# Mutating a minibinder against a Lactococcus acetyltransferase

The target was the [ribosomal protein bS18]-alanine N-acetyltransferase of Lactococcus. Its binding site spanned helix, strand and loop residues, mixing aromatic and aliphatic side chains with charged ones.

Target sequence: MMLTIRALDSSHEHPAEAIFEVLSSVYEYSPWSLEYLKKDLALPYSHYYVALDSDKIIGFLAITKLINEIEITNLAVCKAYQRQNIAHRLFALILEQSEEEMLNDSETTLFLEVRASNVIAQKLYQNLGFEAYHTRKNYYQDPVEDAILMRKLI

The starting design was a 68-residue helical minibinder that faced this site mainly with its first two helices.

Starting sequence: MDADEIVERYAEAIQHVARDDDDASYQAAVNLLRHFRRKVSDSVFEEFLEWLFEEHPDLERFFARTFR

The two are predicted to dock like this:
């Protein structure tokens, strides 16, 4: 098994389909449609980082980056590959790239939202240095649930 | 960066993604609006929405269904 963590580039065939399969392996109903993935992958402010087992995408982290703000828009790792520190390695790549940009004397803040009931994900983000700063009432649907908004300054 | 520069940068980004007039592009625009909301006052945000929706009335309908 050869795990590689890198930015998604144009060399990967059918990346939207591969990422959709990762989401489908984790969720009964994917939070993002294949059509949305195709659109989002083409947007200039969207950036994707992938975990590869050889040539197969088995995990990803999607962000929106504008000005000095990064929003984590999606993160998923195939169930068979979970608990192997892959999510941490994906975040580490973003942190390394942001540190290189600090040469321009700019602070960057990372943001994310997570369901209030998802204590496992919240603990993961706390271990990554995120802190909760706000609660947005009834943000999520199916079921209705509050979002915990978290941030990390780097 | 001051408020005018922030508004200019988000206006450029949101107009860029909204050009295609489809649901996926509108979802991307709404995501950028959530970023923008965090960086400006309520009054600046409301003025920005008035300007934006004058140019993109179909985005306004999408926003009304989806923005939280």
């Amino acid at each position: 098994m050869m795990l590689t963590i890198r930015a998604l580039d144009s060399s990967h065939e059918h990346p939207a389909e591969a990422i959709f399969e990762v989401l489908s392996s984790v969720y009964e109903y994917s939070p993002w449609s294949l059509e949305y993935l195709k659109k989002d992958l083409a947007l200039p402010y969207s950036h994707y980082y992938v975990a590869l087992d050889s040539d197969k995408i088995i995990g990803f982290l999607a962000i929106t980056k504008l000005i000095n703000e990064i929003e984590i828009t999606n993160l998923a790792v195939c169930k068979a590959y979970q608990r192997q520190n892959i999510a941490h390695r994906l975040f580490a790549l973003i942190l390394e790239q942001s540190e290189e940009e600090m040469l321009n004397d700019s602070e960057t803040t990372l943001f994310l939202e997570v369901r209030a009931s998802n204590v496992i994900a919240q603990k993961l983000y706390q271990n990554l240095g995120f802190e909760a700063y706000h609660t947005r009432k009834n943000y999520y649907q199916d079921p209705v649930e509050d979002a915990i908004l978290m941030r990390k300054l780097i | 960066m001051d408020a005018d520069e922030i508004v200019e940068r988000y206006a450029e980004a949101i107009q860029h993604v909204a050009r295609d007039d489809d649901d996926a592009s509108y979802q991307a625009a709404v995501n950028l609006l959530r970023h923008f909301r965090r960086k400006v006052s309520d009054s600046v945000f409301e003025e920005f929405l008035e300007w934006l929706f004058e140019e993109h009335p179909d985005l306004e309908r999408f926003f009304a269904r989806t923005f939280r």

All structures and binding changes described here were computed from predicted interfaces, not measured. Each step mutated the best design so far and was compared with it.

## Step 1: V17L, V30L, H35R and R38P

In the binder, Val17 touched the target's Leu43, while Val30 had no steady partner. His35 lay against target Thr64, Glu69 and Glu71, hydrogen-bonding to the last, and Arg38 paired with target Glu69, Glu71 and Glu113 beside Phe111. In this binder, the four mutations reduced predicted binding. The complex could not be modelled reliably, and no single change could be blamed. The starting design was retained.

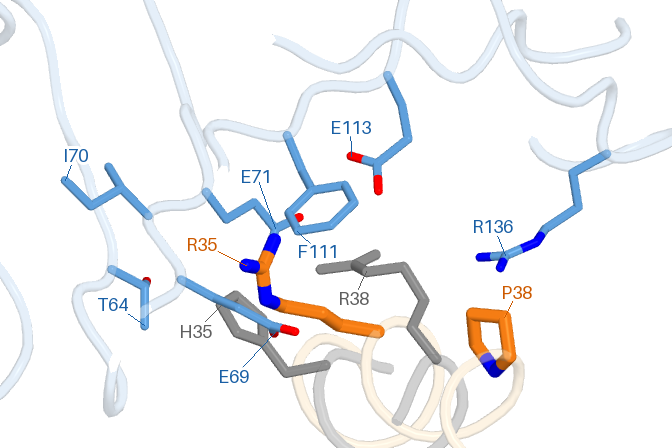
H35R and R38P near target Glu69, Glu71 and Glu113, with old side chains gray, new ones orange and target residues blue. In every panel, a dashed line is a polar contact in that particular model; the text counts only contacts that most of the models share.

## Step 2: V17L

Val17, in helix 1 against target Leu43, was next mutated alone. The V17L variant was a weaker predicted binder than the starting design and was discarded. Its placement was uncertain, so contacts could not explain why a slightly longer hydrophobic side chain did harm.

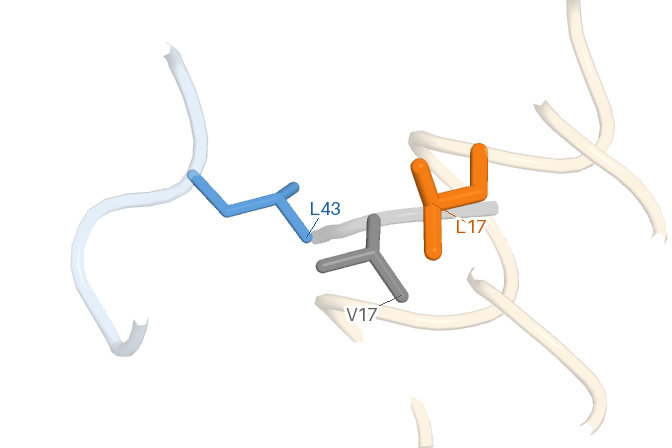
V17L beside target Leu43.

## Step 3: R9A

Arg9, in helix 1, only grazed target Ile67. Against this target, the R9A variant was predicted to be a better binder, and it became the best design so far. Ala9 settled against Ile67, although binder Tyr10 lost that residue and His35 lost target Glu69. A small nonpolar side chain, which also favors helices, probably suited the isoleucine better than a long charged one.

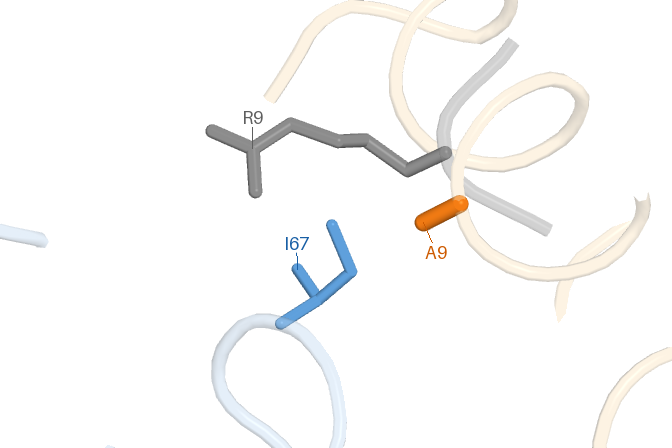
R9A beside target Ile67.

## Step 4: V17L and A28I

Val17 rested on target Leu43, and Ala28 of helix 2 hardly reached target Tyr36 and Leu43. Together, V17L and A28I boosted predicted binding, and both were carried forward.

Leu17 kept the Leu43 contact, while Ile28 fitted against target Tyr36, Lys39, Asp40 and Leu43. Binder Asp22 gained a salt bridge to target Lys39 and Arg68 reached target Gln141, though His35 left target Thr64. Since V17L alone had hurt the starting design, filling space at position 28 was a plausible explanation, but A28I was never tested separately.

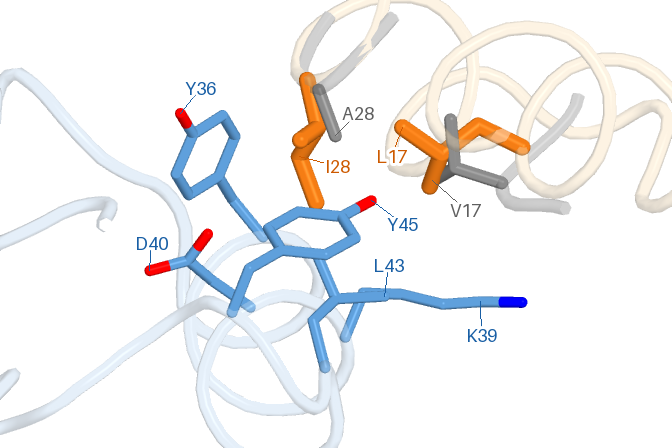
A28I and V17L near target Tyr36, Lys39, Asp40 and Leu43.

## Step 5: H35Y

His35, in helix 2, lay against target Glu71. The H35Y variant was predicted to bind about as well as the best design so far and was not kept. Tyr35 touched both Glu71 and Thr73 of the target, and binder Arg34 gained a salt bridge to target Glu113, while Arg68 lost target Gln141. There appeared to be room for a larger ring, but little reward.

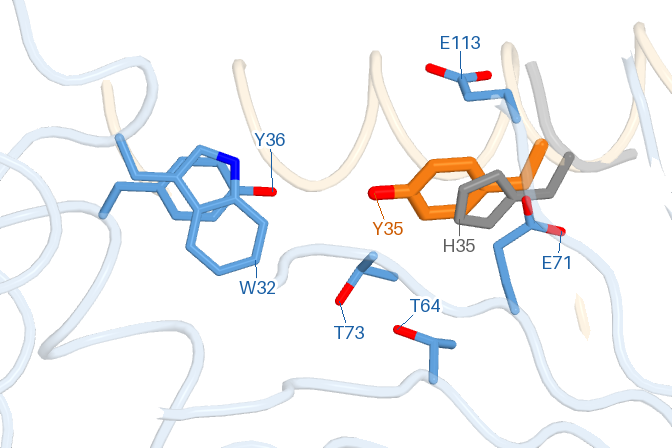
H35Y near target Thr64, Glu71 and Thr73.

## Step 6: I28T, L32K, R38F and K39I

These mutations all fell in helix 2. Ile28 sat against target Tyr36, Lys39, Asp40 and Leu43, and Leu32 against target Tyr45. Binder Arg38 formed salt bridges with target Glu71 and Glu113, and binder Lys39 with Glu69 and Glu71.

The variant was a far worse predicted binder and was rejected. No dependable arrangement of the complex emerged. Making hydrophobic positions polar while removing positive charges from an acidic surface was a likely cause, though the individual effects could not be separated.

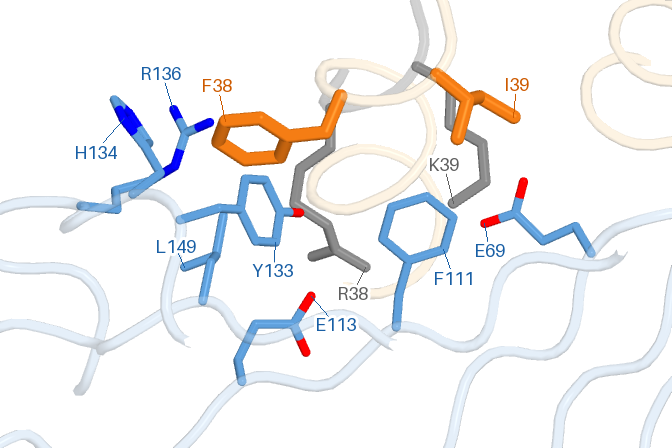
R38F and K39I near target Glu69, Phe111 and Glu113.

## Step 7: D22N

Asp22, in the loop after helix 1, formed a salt bridge with target Lys39. In this binder, D22N left predicted binding essentially unchanged and was not adopted. Neutral Asn22 had no steady partner, and binder Ser25 lost its hydrogen bond to the same lysine. These links seemed dispensable, perhaps because binder Asp20 still supplied a negative charge there.

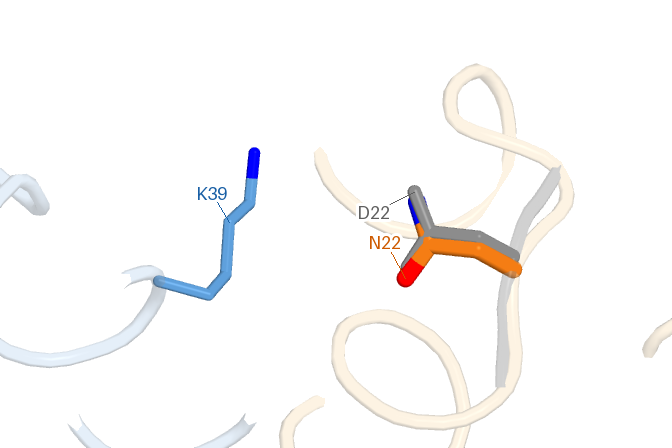
D22N beside target Lys39.

## Step 8: I28T

Ile28, which contacted target Tyr36, Lys39, Asp40 and Leu43, was now mutated alone. The I28T variant was about equal to the best design so far in predicted binding, and isoleucine stayed.

Thr28 touched only Leu43, and the binder shifted. Its Tyr10 gained hydrogen bonds to target Glu69 and the Leu66 backbone, while Ala9 left target Ile67 and Asp20 lost its salt bridge to target Lys39. The new contacts may have offset the losses. The result also suggested that I28T alone did not account for step 6.

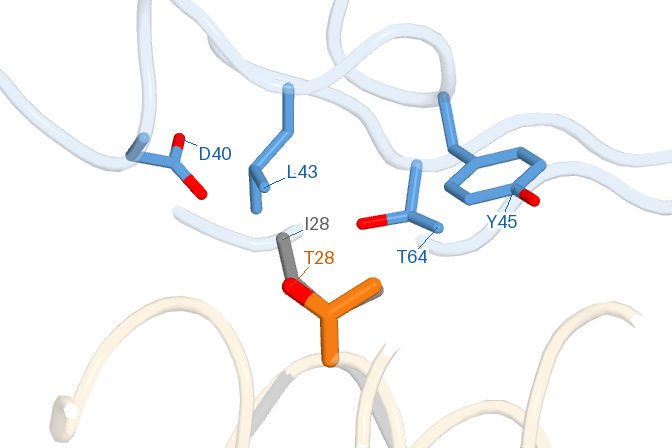
I28T near target Asp40, Leu43 and Tyr45, with the old binder laid onto the new pose.

## Step 9: A13S

Ala13, in helix 1, rested against target Tyr45. The A13S variant was predicted to be a much worse binder and was dropped. Ser13 did hydrogen-bond to Tyr45, but binder Met1 and Ala9 lost their contacts with target Asn68 and Ile67, respectively. A hydroxyl is costly to strip of water, and it may have disturbed a close nonpolar fit. An added hydrogen bond was no guarantee of improvement.

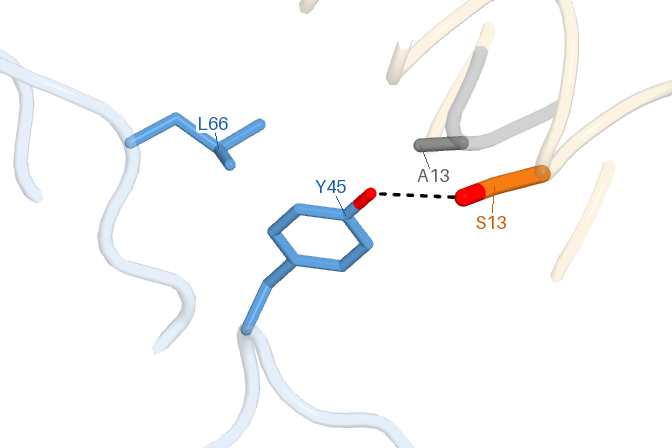
A13S near target Tyr45 and Leu66.

## Step 10: E5L

Glu5, early in helix 1, made only glancing contact with target Ile67. E5L did not appreciably alter predicted binding and was set aside. Leu5 remained just as marginal, probably too far from Ile67 for its hydrophobicity to count.

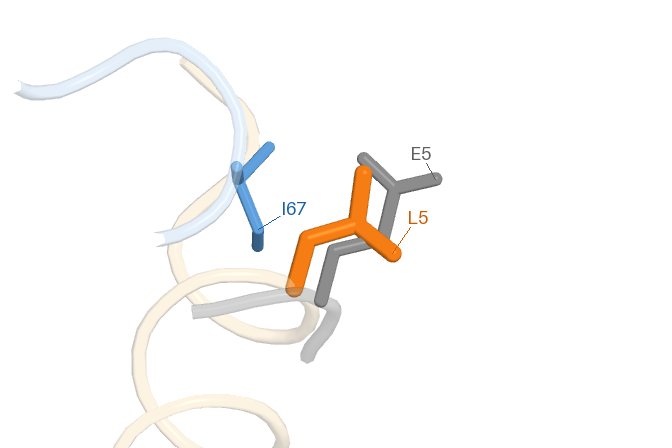
E5L near target Ile67.

## Step 11: Y10T

Tyr10, in helix 1, lay against target Leu66. The Y10T variant was a far weaker predicted binder, so tyrosine was retained. The model could not place this variant with confidence. Threonine, short and partly polar, presumably could not replace the broad surface of the ring.

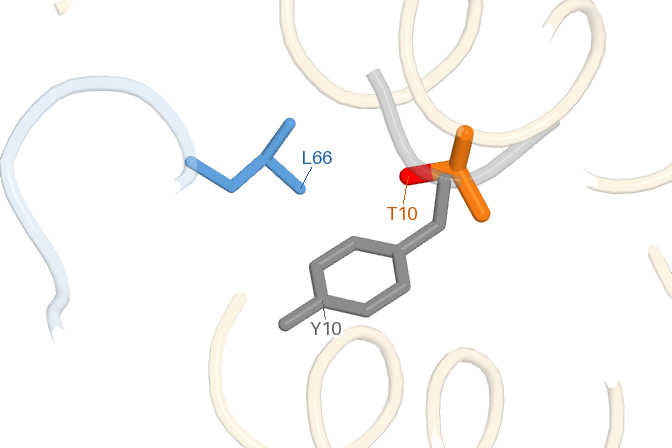
Y10T beside target Leu66.

## Step 12: R38P

Arg38, late in helix 2, formed salt bridges with target Glu71 and Glu113. Against this target, the R38P variant was a better predicted binder and became the best design so far.

Pro38 gave up those bridges and met target Leu149. Binder His35 regained its hydrogen bond to target Glu71, Ile6 touched target Glu69, and the Ala13 backbone hydrogen-bonded to target Tyr45. Proline usually disrupts helices, but here its compact nonpolar ring may have let the binder seat better. Its presence in step 1 had evidently been a poor guide to its effect in this background.

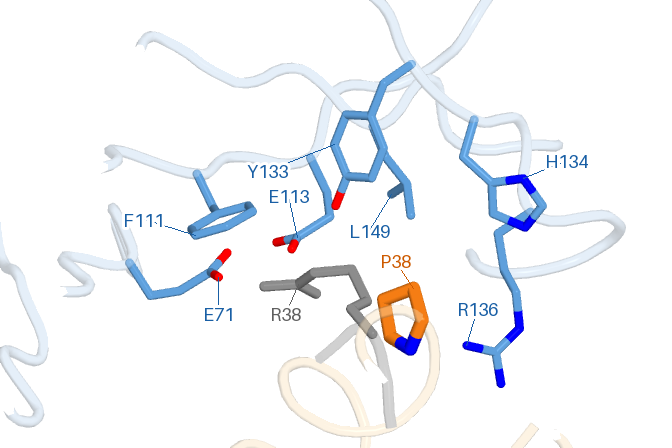
R38P near target Glu71, Glu113 and Leu149.

## Step 13: M1S, I6K, N31D and R37Q

At the binder's N terminus, Met1 touched target Ile67 and Asn68, and Ile6 of helix 1 touched target Glu69. In helix 2, Asn31 hydrogen-bonded to target Tyr36, and Arg37 lay against the like-charged target Arg136. The four mutations boosted predicted binding, and all were carried forward.

Lys6 formed a salt bridge with Glu69, Gln37 hydrogen-bonded to Arg136, Asp31 kept the bond to Tyr36, and Ser1 had no steady contact. Binder Arg34 also met Arg136 and Arg68 bonded to the target's Tyr139 backbone, while the hydrogen bonds gained in step 12 disappeared. Better charge matching was a reasonable explanation, although no mutation was isolated.

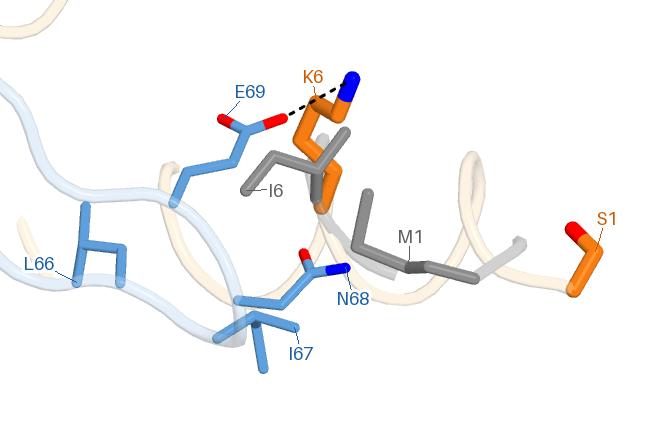
I6K and M1S near target Ile67, Asn68 and Glu69.

## Step 14: D23K

Asp23, at the start of helix 2, had no steady contact with the target. The D23K variant was about the same as the best design so far in predicted binding and was not kept. Lys23 found no partner either, which probably explained why reversing the charge mattered so little.

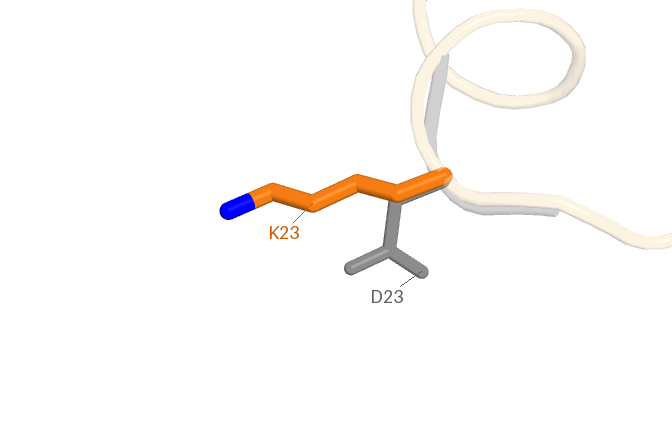
D23K, with no target residue close enough to be drawn.

## Step 15: L17F, R34L, K39T and R68W

Binder Leu17 touched target Leu43. Arg34 paired with target Glu113, lay against Arg136 and hydrogen-bonded to Tyr139. Binder Lys39 bridged target Glu69 and Glu71 beside Phe111, and the terminal Arg68 contacted target Arg136, Tyr139 and Gln141.

The variant was predicted to be a far worse binder and was rejected. It had no trustworthy bound structure. Removing so many salt bridges and hydrogen bonds could have been responsible, as could crowding by the new aromatic rings.

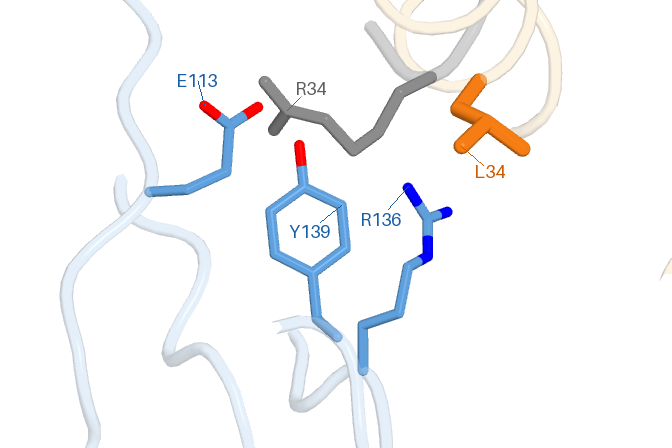
R34L near target Glu113, Arg136 and Tyr139.

## Step 16: T66N

Thr66, in helix 4, made no lasting contact with the target. In this binder, T66N left predicted binding about the same and was not adopted. Asn66 likewise stayed clear of the target. Binder Arg68 lost its hydrogen bond to the target's Tyr139 backbone, apparently at little cost.

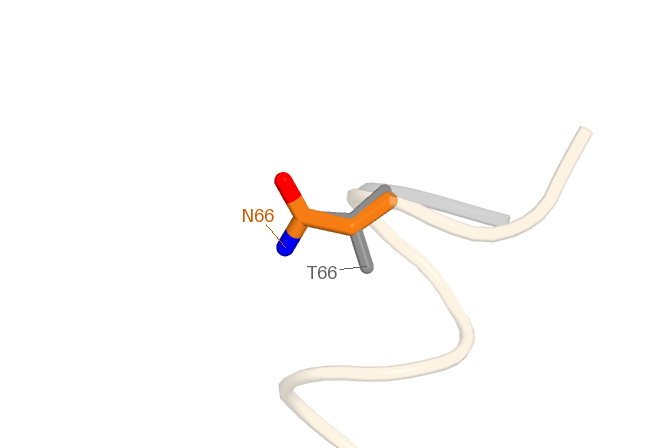
T66N, with no target residue near enough to be shown.

## Step 17: A13L, D20Y, D31Y and K39Y

In helix 1, Ala13 touched target Tyr45 and Asp20 paired with target Lys39. In helix 2, Asp31 hydrogen-bonded to target Tyr36, and the binder's own Lys39 paired with target Glu69 and Glu71. The variant was a much weaker predicted binder and was discarded. Its position on the target could not be established. Added bulk and lost charge pairs were both plausible causes, and this step could not distinguish them.

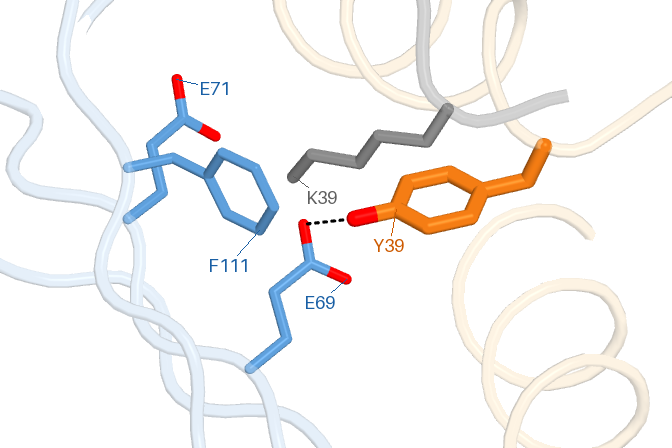
K39Y near target Glu69, Glu71 and Phe111.

## Step 18: Y10I

Tyr10 still rested on target Leu66. The Y10I variant was a worse predicted binder, and tyrosine again stayed. Ile10 kept the Leu66 contact, and binder Ala13, Arg34 and His35 gained hydrogen bonds, but Leu32 lost target Tyr45 and Arg68 lost its bond to target Tyr139. The penalty was milder than with threonine, suggesting that hydrophobicity helped here but that a shorter, β-branched side chain could not match the ring.

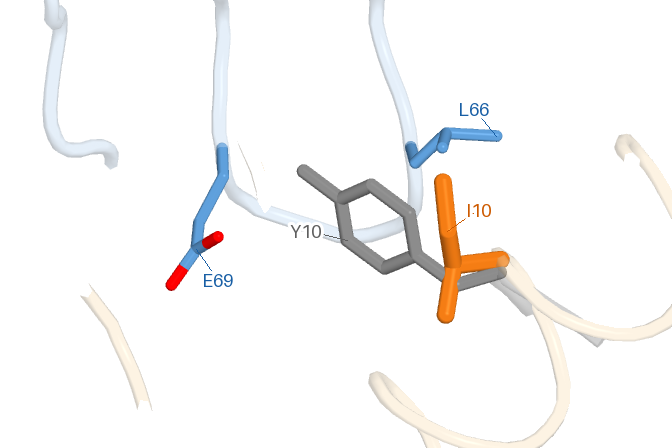
Y10I near target Leu66 and Glu69.

## Step 19: L17R

Leu17, in helix 1, lay against target Leu43. In this binder, L17R greatly reduced predicted binding and was rejected. No reliable complex was obtained. Forcing a long, charged side chain into a hydrophobic contact was the likely problem.

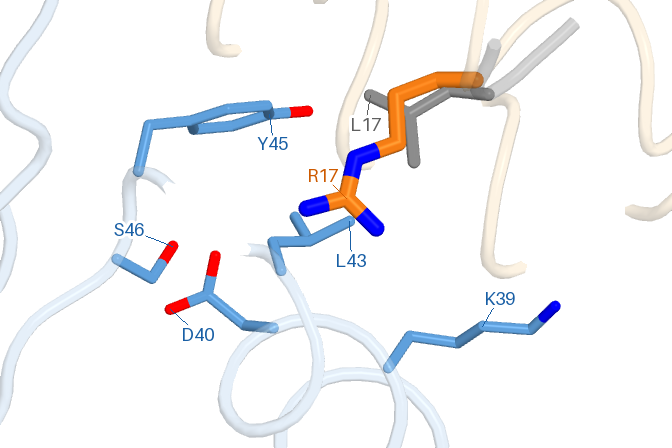
L17R near target Lys39, Asp40, Leu43 and Tyr45, with the variant laid onto the earlier design's pose.

## The final design

The best design overall came from step 13 and carried M1S, I6K, R9A, V17L, A28I, N31D, R37Q and R38P. It was predicted to bind far better than the starting design, with a confidently modelled interface.

Final sequence: SDADEKVEAYAEAIQHLARDDDDASYQIAVDLLRHFQPKVSDSVFEEFLEWLFEEHPDLERFFARTFR

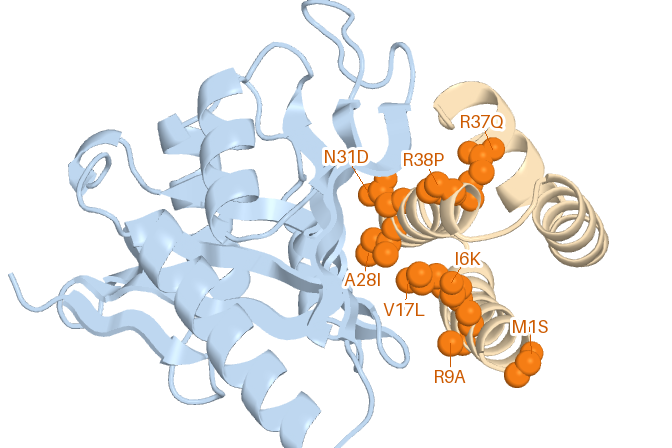
The final complex, with the target pale blue, the binder pale orange and side chains that differ from the start as orange spheres.

## What this target wants from a binder

The predictions favored a closely fitted, largely nonpolar face on helix 1: alanine at binder position 9 against target Ile67, tyrosine at 10 against Leu66, alanine at 13 against Tyr45, and an aliphatic residue at 17 against Leu43. Leucine at 17 was favorable only in a design that also gained Ile28, although threonine could later replace that isoleucine with a shift in pose. On helix 2, Leu32 also met target Tyr45, and proline at 38, against target Leu149, was preferred to arginine.

Around this face, the favored designs matched the target's charges. Binder Lys6, Arg34 and Lys39 met the acidic patch of target Glu69, Glu71 and Glu113, binder Asp20 met target Lys39, and neutral Gln37 faced target Arg136. Support for these pairings came from the modelled contacts and grouped mutations, so their individual worth remained uncertain.

The predictions argued against shrinking Tyr10, placing a hydroxyl at 13 or a positive charge at 17, and replacing several charged interface residues at once. The substitutions tried at binder positions 5, 22, 23 and 66, and tyrosine at 35, offered no predicted advantage.